Side-chain replacements in an antibody Fv against a cupin domain-containing protein

The target was a cupin domain-containing protein from Betaproteobacteria.

Target sequence: MGGPDYSPVFGGCVEGDRMMVAVMRAPAGKFADLHSHPNEQWIYILEGRLEFHIEDQVQILGPGAVIYIPAEKLHKAGALPDSDCVFFTCKDAASGLHGTKHPE

Starting Fv, numbered sequentially along each chain: VH: EVQLQQSGAELVRPGALVKLSCKASGFTFTGYSIHWVKQRPEQGLEWIGRIEPLIGLTIYDPKFQGKASITADTSSNTAYLQLSSLTSEDTAVYYCARIEVGSPYGALDYWGQGTSVTVSS VL: DIQMTQSPASLSVSVGETVTITCRASENIYNILAWYQQKQGKSPQLLVYAASNLADGVPSRFSGSGSGTQYSLKINSLQSEDFGNYYCQHDKSGKRITFGGGTKLEIK

Backbone model:
């Protein structure tokens, strides 16, 4: 999940006792910086296409894809230039909301 | 073998409602979105909308908002298209077709055989 | 809304000829373009996805090409079974599928 300094993604976030969930919009053609966080993270793509980087792999995924990001794994993502990408995401609440930006 | 088996032809009156079915076999139903496409006689193809069967998420072309209702039943691997307030403009062949969930290509890789709907005044 | 303009609307050709059908998008569609064949009385069948990838089972005489706003389907050494209608198609963000107007390919 991004913040202002390393991610252009925006949206609404709700935090429960053990989980936080959000619906996020990644603006067309914009990328979040490479980062990690202690939370596992799940992403479900509602609209658009997401270019996703984890470990040395790159995937381009469209609507309905489920993405799993293991705890502490470096990753970055961005919407392809043709449209915004809207996605649902969740993480555990105990590890905090923001990741750690990593120098590339 | 992948199959999308559509229900039989319908002859209906104006103002009526019809519900068409599309039964999937030979693939994991919830791994695909199901799309509906209209083709009027000697006309091109018009996309109506789609459903993601696992969560029931639907998206429609604005032209069909209020006309079409798309549903799916994962226990029977069947998608449905309901058309309401039928007019002569709804006389067409209706196809179901699939796109693999998560595919970035947006290509309809398998099509049902089509269902003919005739609205007679 | 993205408009897909397909040309020609119809084409009369002989078996053995080479045919090119074009599809122009109103804006860059980033190779998210498919081609379909529809024979008389049949449902459409996927020929090409992602502008240039042949679908399984499609003969190698078919090929797709293009980028940006301009895309083509080429049929080399046309066979009698290739006559019918051809459609291009784009999917914008999983929200809107748009088809071209079609090309009717007829025997001369």
């Amino acid at each position: 999940m991004g913040g202002p300094d390393y991610s252009p993604v925006f949206g609404g976030c709700v935090e429960g006792d053990r989980m936080m969930v959000a619906v996020m919009r990644a603006p067309a053609g914009k990328f979040a910086d490479l980062h990690s966080h202690p939370n596992e993270q799940w992403i479900y793509i509602l609209e658009g296409r997401l270019e996703f980087h984890i470990e040395d792999q790159v995937q381009i995924l469209g609507p309905g894809a489920v993405i799993y990001i293991p705890a502490e794994k470096l990753h970055k993502a961005g919407a392809l230039p043709d449209s915004d990408c809207v996605f649902f995401t969740c993480k555990d609440a105990a590890s905090g909301l923001h990741g750690t930006k990593h120098p590339e | 073998e992948v199959q999308l088996q559509q229900s039989g032809a319908e002859l209906v009156r104006p103002g009526a409602l019809v519900k068409l079915s599309c039964k999937a076999s030979g693939f994991t139903f919830t791994g695909y979105s199901i799309h509906w496409v209209k083709q009027r006689p000697e006309q091109g193809l018009e996309w109506i909308g789609r459903i993601e069967p696992l969560i029931g998420l639907t998206i429609y072309d604005p032209k069909f908002q209020g006309k079409a209702s798309i549903t799916a039943d994962t226990s029977s691997n069947t998608a449905y298209l309901q058309l309401s307030s039928l007019t002569s403009e709804d006389t067409a062949v209706y196809y179901c077709a699939r796109i693999e969930v998560g595919s970035p290509y947006g290509a309809l890789d398998y099509w049902g055989q089509g269902t003919s709907v005739t609205v007679s005044s | 809304d993205i408009q897909m303009t397909q040309s020609p609307a119809s084409l009369s050709v002989s078996v053995g000829e080479t045919v090119t059908i074009t599809c122009r998008a109103s804006e860059n569609i980033y190779n998210i373009l498919a081609w379909y064949q529809q024979k008389q009385g049949k449902s459409p069948q996927l020929l090409v996805y992602a502008a240039s990838n042949l679908a399984d089972g499609v003969p190698s005489r078919f090929s797709g090409s293009g980028s940006g706003t301009q895309y083509s389907l080429k049929i080399n050494s046309l066979q009698s079974e290739d006559f019918g209608n051809y459609y291009c198609q784009h999917d914008k963000s999983g929200k809107r599928i748009t088809f071209g107007g079609g090309t009717k390919l007829e025997i001369k």

None of these binders was made or assayed, so all structures and binding effects are predictions.

1. The first replacement was heavy-chain Pro104→Leu, in CDR-H3, where the proline lay against target Arg49 and Ile60. The calculation disfavored it, and the starting design remained the running best. The mutant could not be placed reliably on the target, so its contacts were unknown; perhaps the proline ring had helped hold the loop in shape.

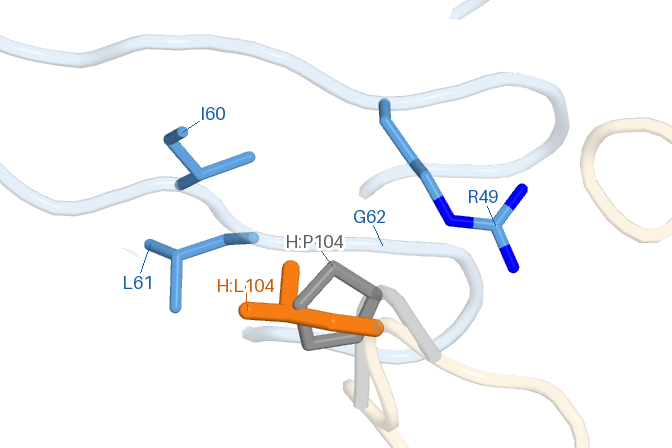
Heavy-chain Pro104→Leu beside target Arg49, Ile60, Leu61 and Gly62, with the old side chain gray, the new one orange and the target residues blue. Throughout, dashed lines are the polar contacts of just the one model drawn; some don't hold up in repeat predictions, and the text doesn't count them.

2. Light-chain Tyr30→Phe removed the hydroxyl from a CDR-L1 ring that rested on target Pro81 and Asp82. Predicted affinity was essentially unchanged, and tyrosine was kept. Phenylalanine covered the same residues, suggesting that the hydroxyl contributed little.

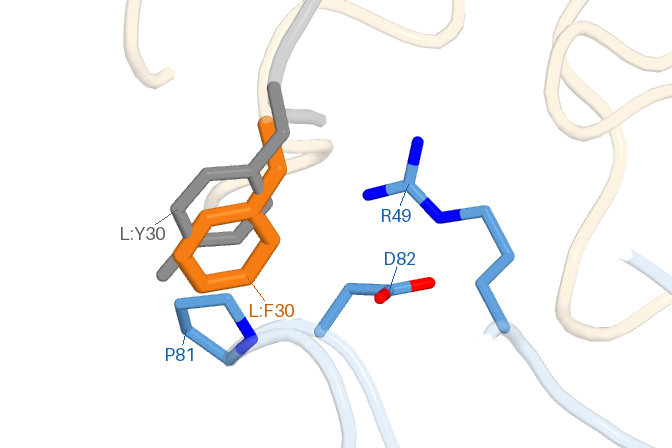
Light-chain Tyr30→Phe with target Arg49, Pro81 and Asp82.

3. Heavy-chain Pro104→Trp put a large aromatic side chain where proline met target Arg49 and Ile60. This was predicted to weaken binding and was not kept. No trustworthy binding geometry emerged. Taken with leucine, the result suggested that hydrophobic bulk could not substitute for proline's compact, constrained ring.

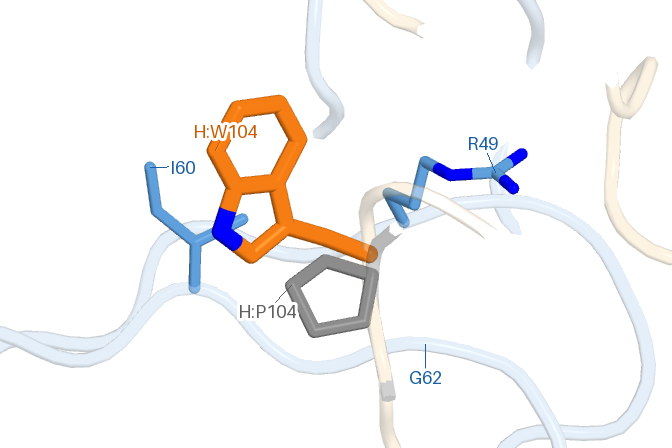
Heavy-chain Pro104→Trp with target Arg49, Ile60 and Gly62.

4. Heavy-chain Gly102→Asp altered a CDR-H3 residue whose backbone hydrogen-bonded to the backbone of target Gly62 and Pro63. The mutant was inferior by the score, so glycine stayed. Its position on the target was uncertain, but such a close approach of main chains probably left little room for a side chain.

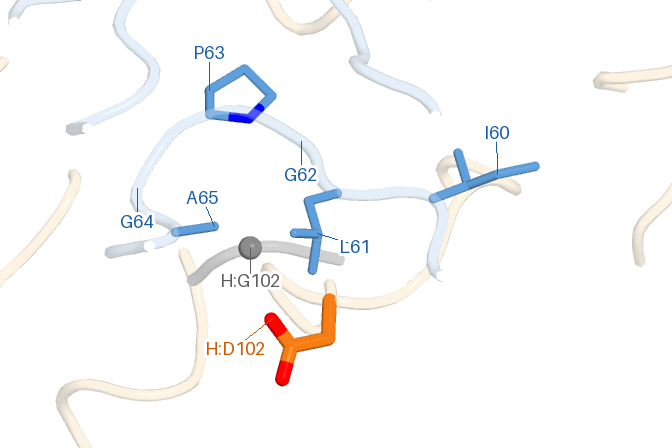
Heavy-chain Gly102→Asp with the target stretch from Ile60 to Ala65.

5. Heavy-chain Gly102→Trp introduced an indole at the same backbone contact with target Gly62 and Pro63. Predicted affinity was lower, and the running best stood. Again there was no dependable model of the complex. With acidic and aromatic residues both disfavored, crowding or the loss of glycine's backbone freedom seemed a likelier cause than charge.

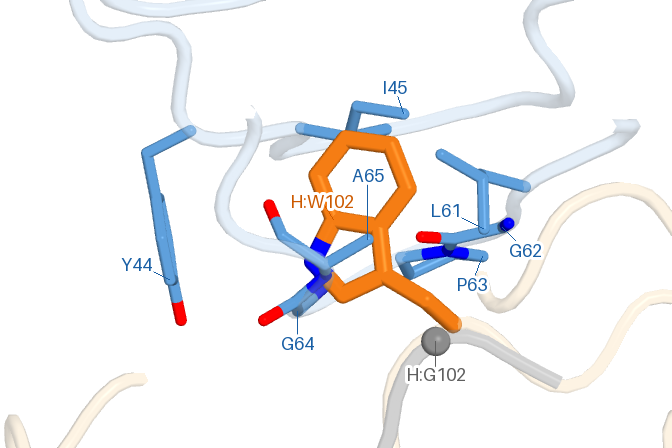
Heavy-chain Gly102→Trp, laid onto the earlier design's pose, with target Tyr44, Ile45 and Leu61 to Ala65.

6. Light-chain Ile32→Trp enlarged a CDR-L1 residue that touched target Arg49 and Asp82. The calculation favored this mutant, which became the running best. Tryptophan kept both partners, and its broad ring plausibly gave the arginine a better surface to lie against. Nearby, the light-chain Asp91 backbone and light-chain Ser93 gained hydrogen bonds to target Arg49, and that serine also settled against target Gly48. Light-chain Lys95 lost its salt bridge to target Glu47.

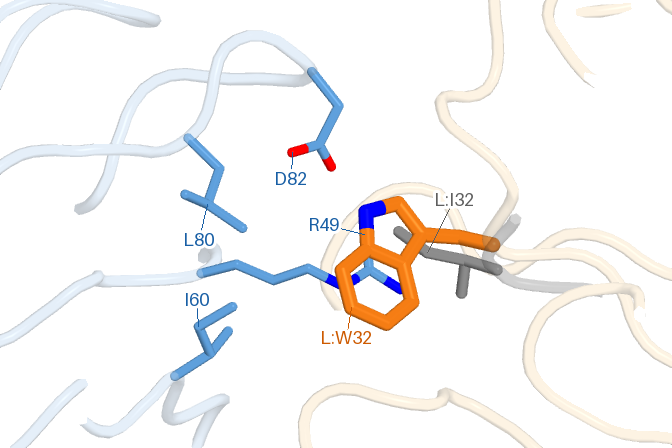
Light-chain Ile32→Trp with target Arg49, Ile60, Leu80 and Asp82.

7. Light-chain Lys92→Tyr and Ser93→Gly were made together in CDR-L3. The lysine had hydrogen-bonded to the backbone of target Asp82; the serine had lain against target Gly48, paired with its backbone, and hydrogen-bonded to target Arg49, Asp82 and Ser83. The pair was predicted to strengthen binding, and both were carried forward. Tyrosine now leaned on target Ser83, while glycine retained only the backbone bond to target Gly48. New packing or a more relaxed loop may have outweighed the lost hydrogen bonds, but neither replacement could be credited alone.

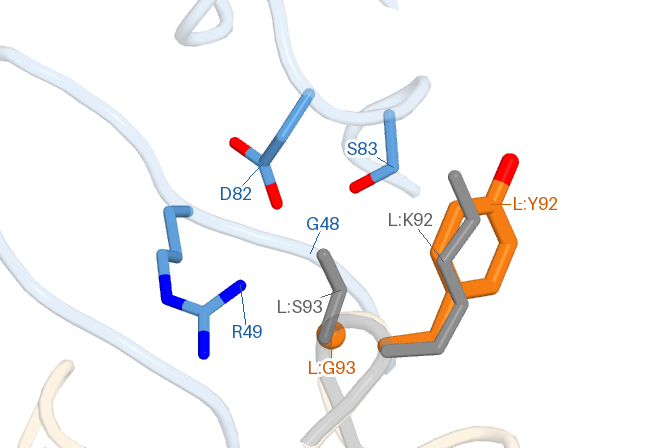
Light-chain Lys92→Tyr and Ser93→Gly with target Gly48, Arg49, Asp82 and Ser83.

8. Light-chain Asp91→Glu lengthened a CDR-L3 residue whose backbone hydrogen-bonded to target Arg49. The replacement was expected to hurt binding and was dropped. Glutamate kept that bond and added a salt bridge to the arginine, while light-chain Trp32 reached target Ile60 and light-chain Lys95 regained its salt bridge to target Glu47. However, heavy-chain Arg50 lost a hydrogen bond to the backbone of target Leu46. These mostly attractive changes did not readily explain the outcome.

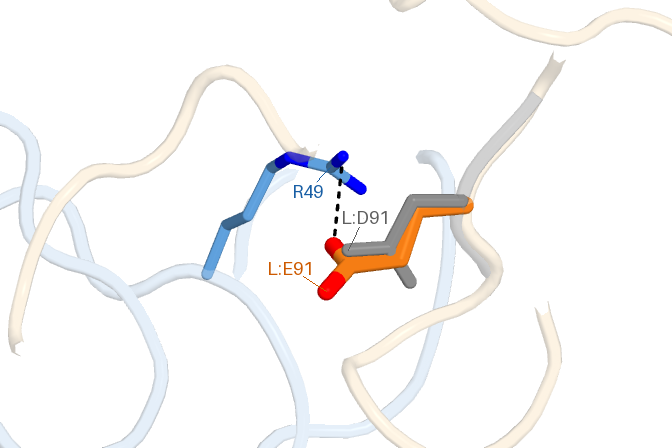
Light-chain Asp91→Glu with target Arg49.

9. Heavy-chain Gly102→Val placed a β-branched residue at the backbone contact with target Gly62 and Pro63. The calculation strongly disfavored it, leaving the running best unchanged. No convincing bound arrangement was found; branching so near the main chain presumably suited this tight spot poorly.

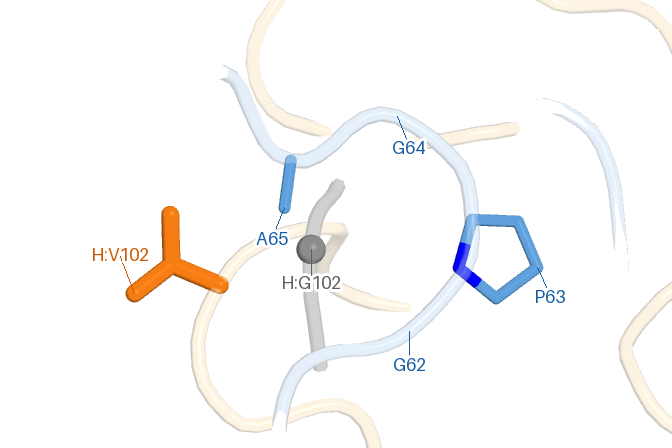
Heavy-chain Gly102→Val, laid onto the earlier design's pose, with target Gly62 to Ala65.

10. Light-chain Trp32→Gly removed the side chain that covered target Arg49, Leu80 and Asp82. Predicted affinity was far lower, and tryptophan was retained. The mutant could not be positioned with confidence. Losing the indole probably emptied an important packing site, and glycine may also have loosened CDR-L1.

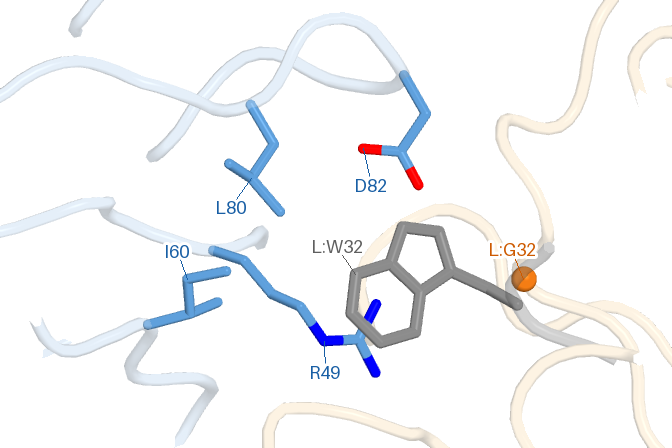
Light-chain Trp32→Gly with target Arg49, Ile60, Leu80 and Asp82.

11. Light-chain Tyr30→Lys and Tyr92→Asn exchanged two rings, the first resting on target Pro81 and Asp82 and the second on target Ser83. By the score, this mutant was inferior, and it was set aside. Lysine kept the same partners, but asparagine only grazed target Asp82 and Ser83. Reduced aromatic packing was a plausible cause, although the two effects could not be separated.

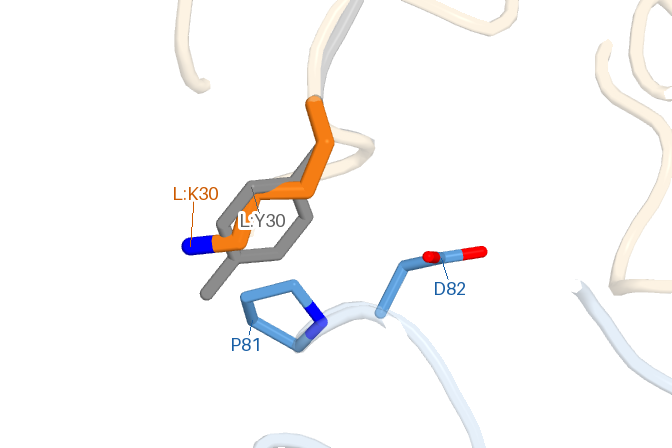
Light-chain Tyr30→Lys with target Pro81 and Asp82.

12. Heavy-chain Val101→Asn put an amide in CDR-H3 where valine touched target Gly64. It was expected to help binding and joined the running best. Asparagine sat against the same glycine, so the contacts offered no clear explanation. A polar side chain may simply have been more comfortable beside that stretch of target backbone.

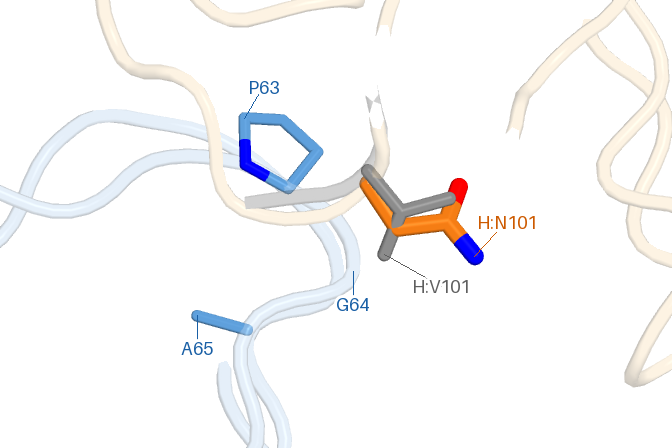
Heavy-chain Val101→Asn with target Pro63, Gly64 and Ala65.

13. Heavy-chain Leu57→Pro, in CDR-H2, was combined with light-chain Gly93→Asn. The leucine had only brushed target Leu46, and the glycine had paired with the backbone of target Gly48. Binding was predicted to weaken greatly, and neither was kept. Proline made no consistent target contact. Asparagine preserved the backbone pairing, lay against target Glu47 and Ser83, and hydrogen-bonded to both and to the target Gly48 backbone. The salt bridge from light-chain Lys95 to target Glu47 also returned. Proline may have distorted CDR-H2, or asparagine strained CDR-L3, but the contacts did not settle the cause.

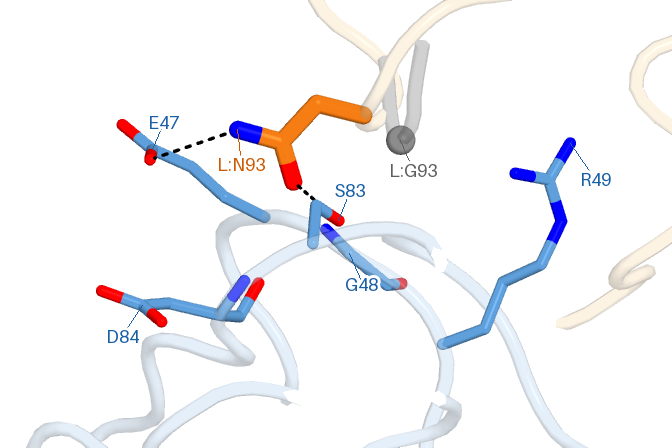
Light-chain Gly93→Asn with target Glu47, Gly48, Arg49, Ser83 and Asp84.

14. Heavy-chain Gly102→Lys brought a flexible, positive side chain to the backbone contact with target Gly62 and Pro63. The mutant was far inferior by the score and was discarded. Its binding mode was unresolved. Both charges had now fared poorly here, consistent with a constraint of space or backbone shape.

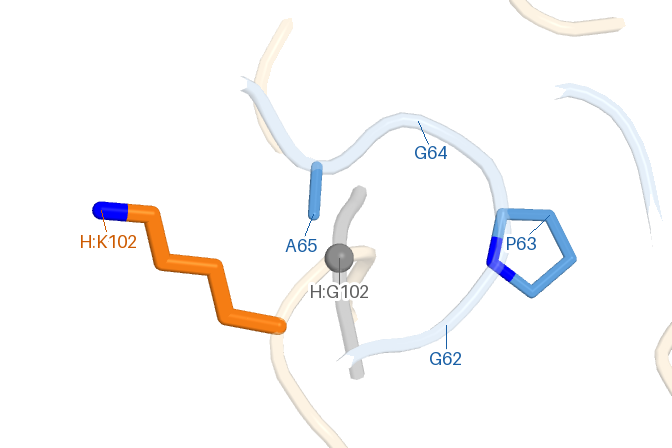
Heavy-chain Gly102→Lys with target Gly62 to Ala65.

15. Light-chain Trp32→Ile restored the starting residue where the indole by now spanned target Arg49, Ile60, Leu80 and Asp82. Predicted affinity was lower, so tryptophan stayed. Isoleucine reached only target Arg49 and Asp82, and light-chain Asp91 traded its backbone hydrogen bond to that arginine for a salt bridge. Together with the glycine mutant, this suggested that broad coverage mattered here.

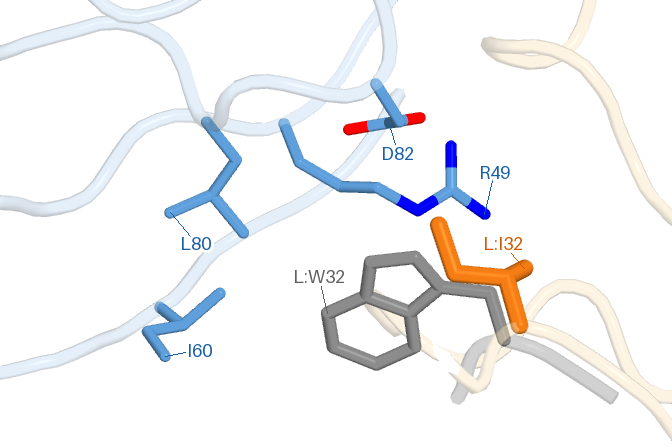
Light-chain Trp32→Ile with target Arg49, Ile60, Leu80 and Asp82.

16. Heavy-chain Gly102→Leu added an aliphatic side chain where glycine bonded to the backbone of target Gly62 and Pro63. It was heavily disfavored by the calculation and was not adopted. As with every other replacement at this position, no reliable complex emerged, which pointed to a need for glycine itself.

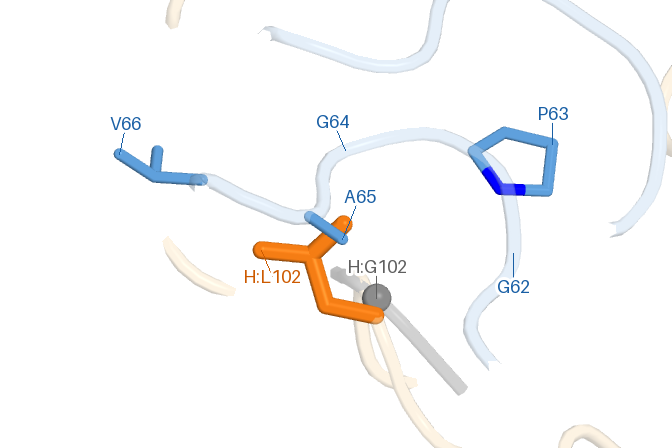
Heavy-chain Gly102→Leu, laid onto the earlier design's pose, with target Gly62 to Val66.

The best design overall was mutant 12, carrying heavy-chain Val101→Asn and light-chain Ile32→Trp, Lys92→Tyr and Ser93→Gly. It was far superior to the start by the score, although its interface was predicted with only moderate confidence.

Final sequence: VH: EVQLQQSGAELVRPGALVKLSCKASGFTFTGYSIHWVKQRPEQGLEWIGRIEPLIGLTIYDPKFQGKASITADTSSNTAYLQLSSLTSEDTAVYYCARIENGSPYGALDYWGQGTSVTVSS VL: DIQMTQSPASLSVSVGETVTITCRASENIYNWLAWYQQKQGKSPQLLVYAASNLADGVPSRFSGSGSGTQYSLKINSLQSEDFGNYYCQHDYGGKRITFGGGTKLEIK

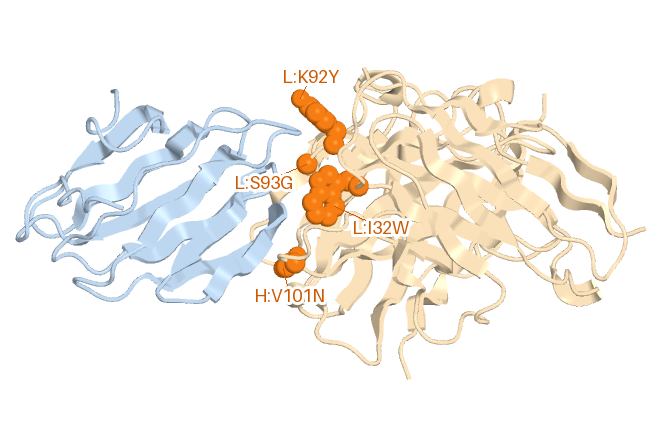
The whole final complex, with the target pale blue, the binder pale orange and the side chains that differ from the start as orange spheres.

In the heavy chain, the predictions favored Gly102 against the backbone of target Gly62 and Pro63, Pro104 against target Arg49, Ile60 and Leu61, and asparagine over valine at 101. Heavy-chain Glu52 and Ile55 engaged target Tyr44 but were never varied. In the light chain, the predictions favored a broad tryptophan at 32 across target Arg49, Ile60, Leu80 and Asp82, and the pairing of Tyr92 with Gly93 beside target Ser83 and Gly48. Light-chain position 30 accepted tyrosine or phenylalanine, and 91 preferred aspartate to glutamate. The calculations argued against adding a side chain at heavy-chain 102, enlarging heavy-chain 104 or shrinking light-chain 32. Extra salt bridges to target Glu47 or Arg49 appeared in several disfavored mutants, so close backbone fit and aromatic packing seemed the better guides to predicted affinity.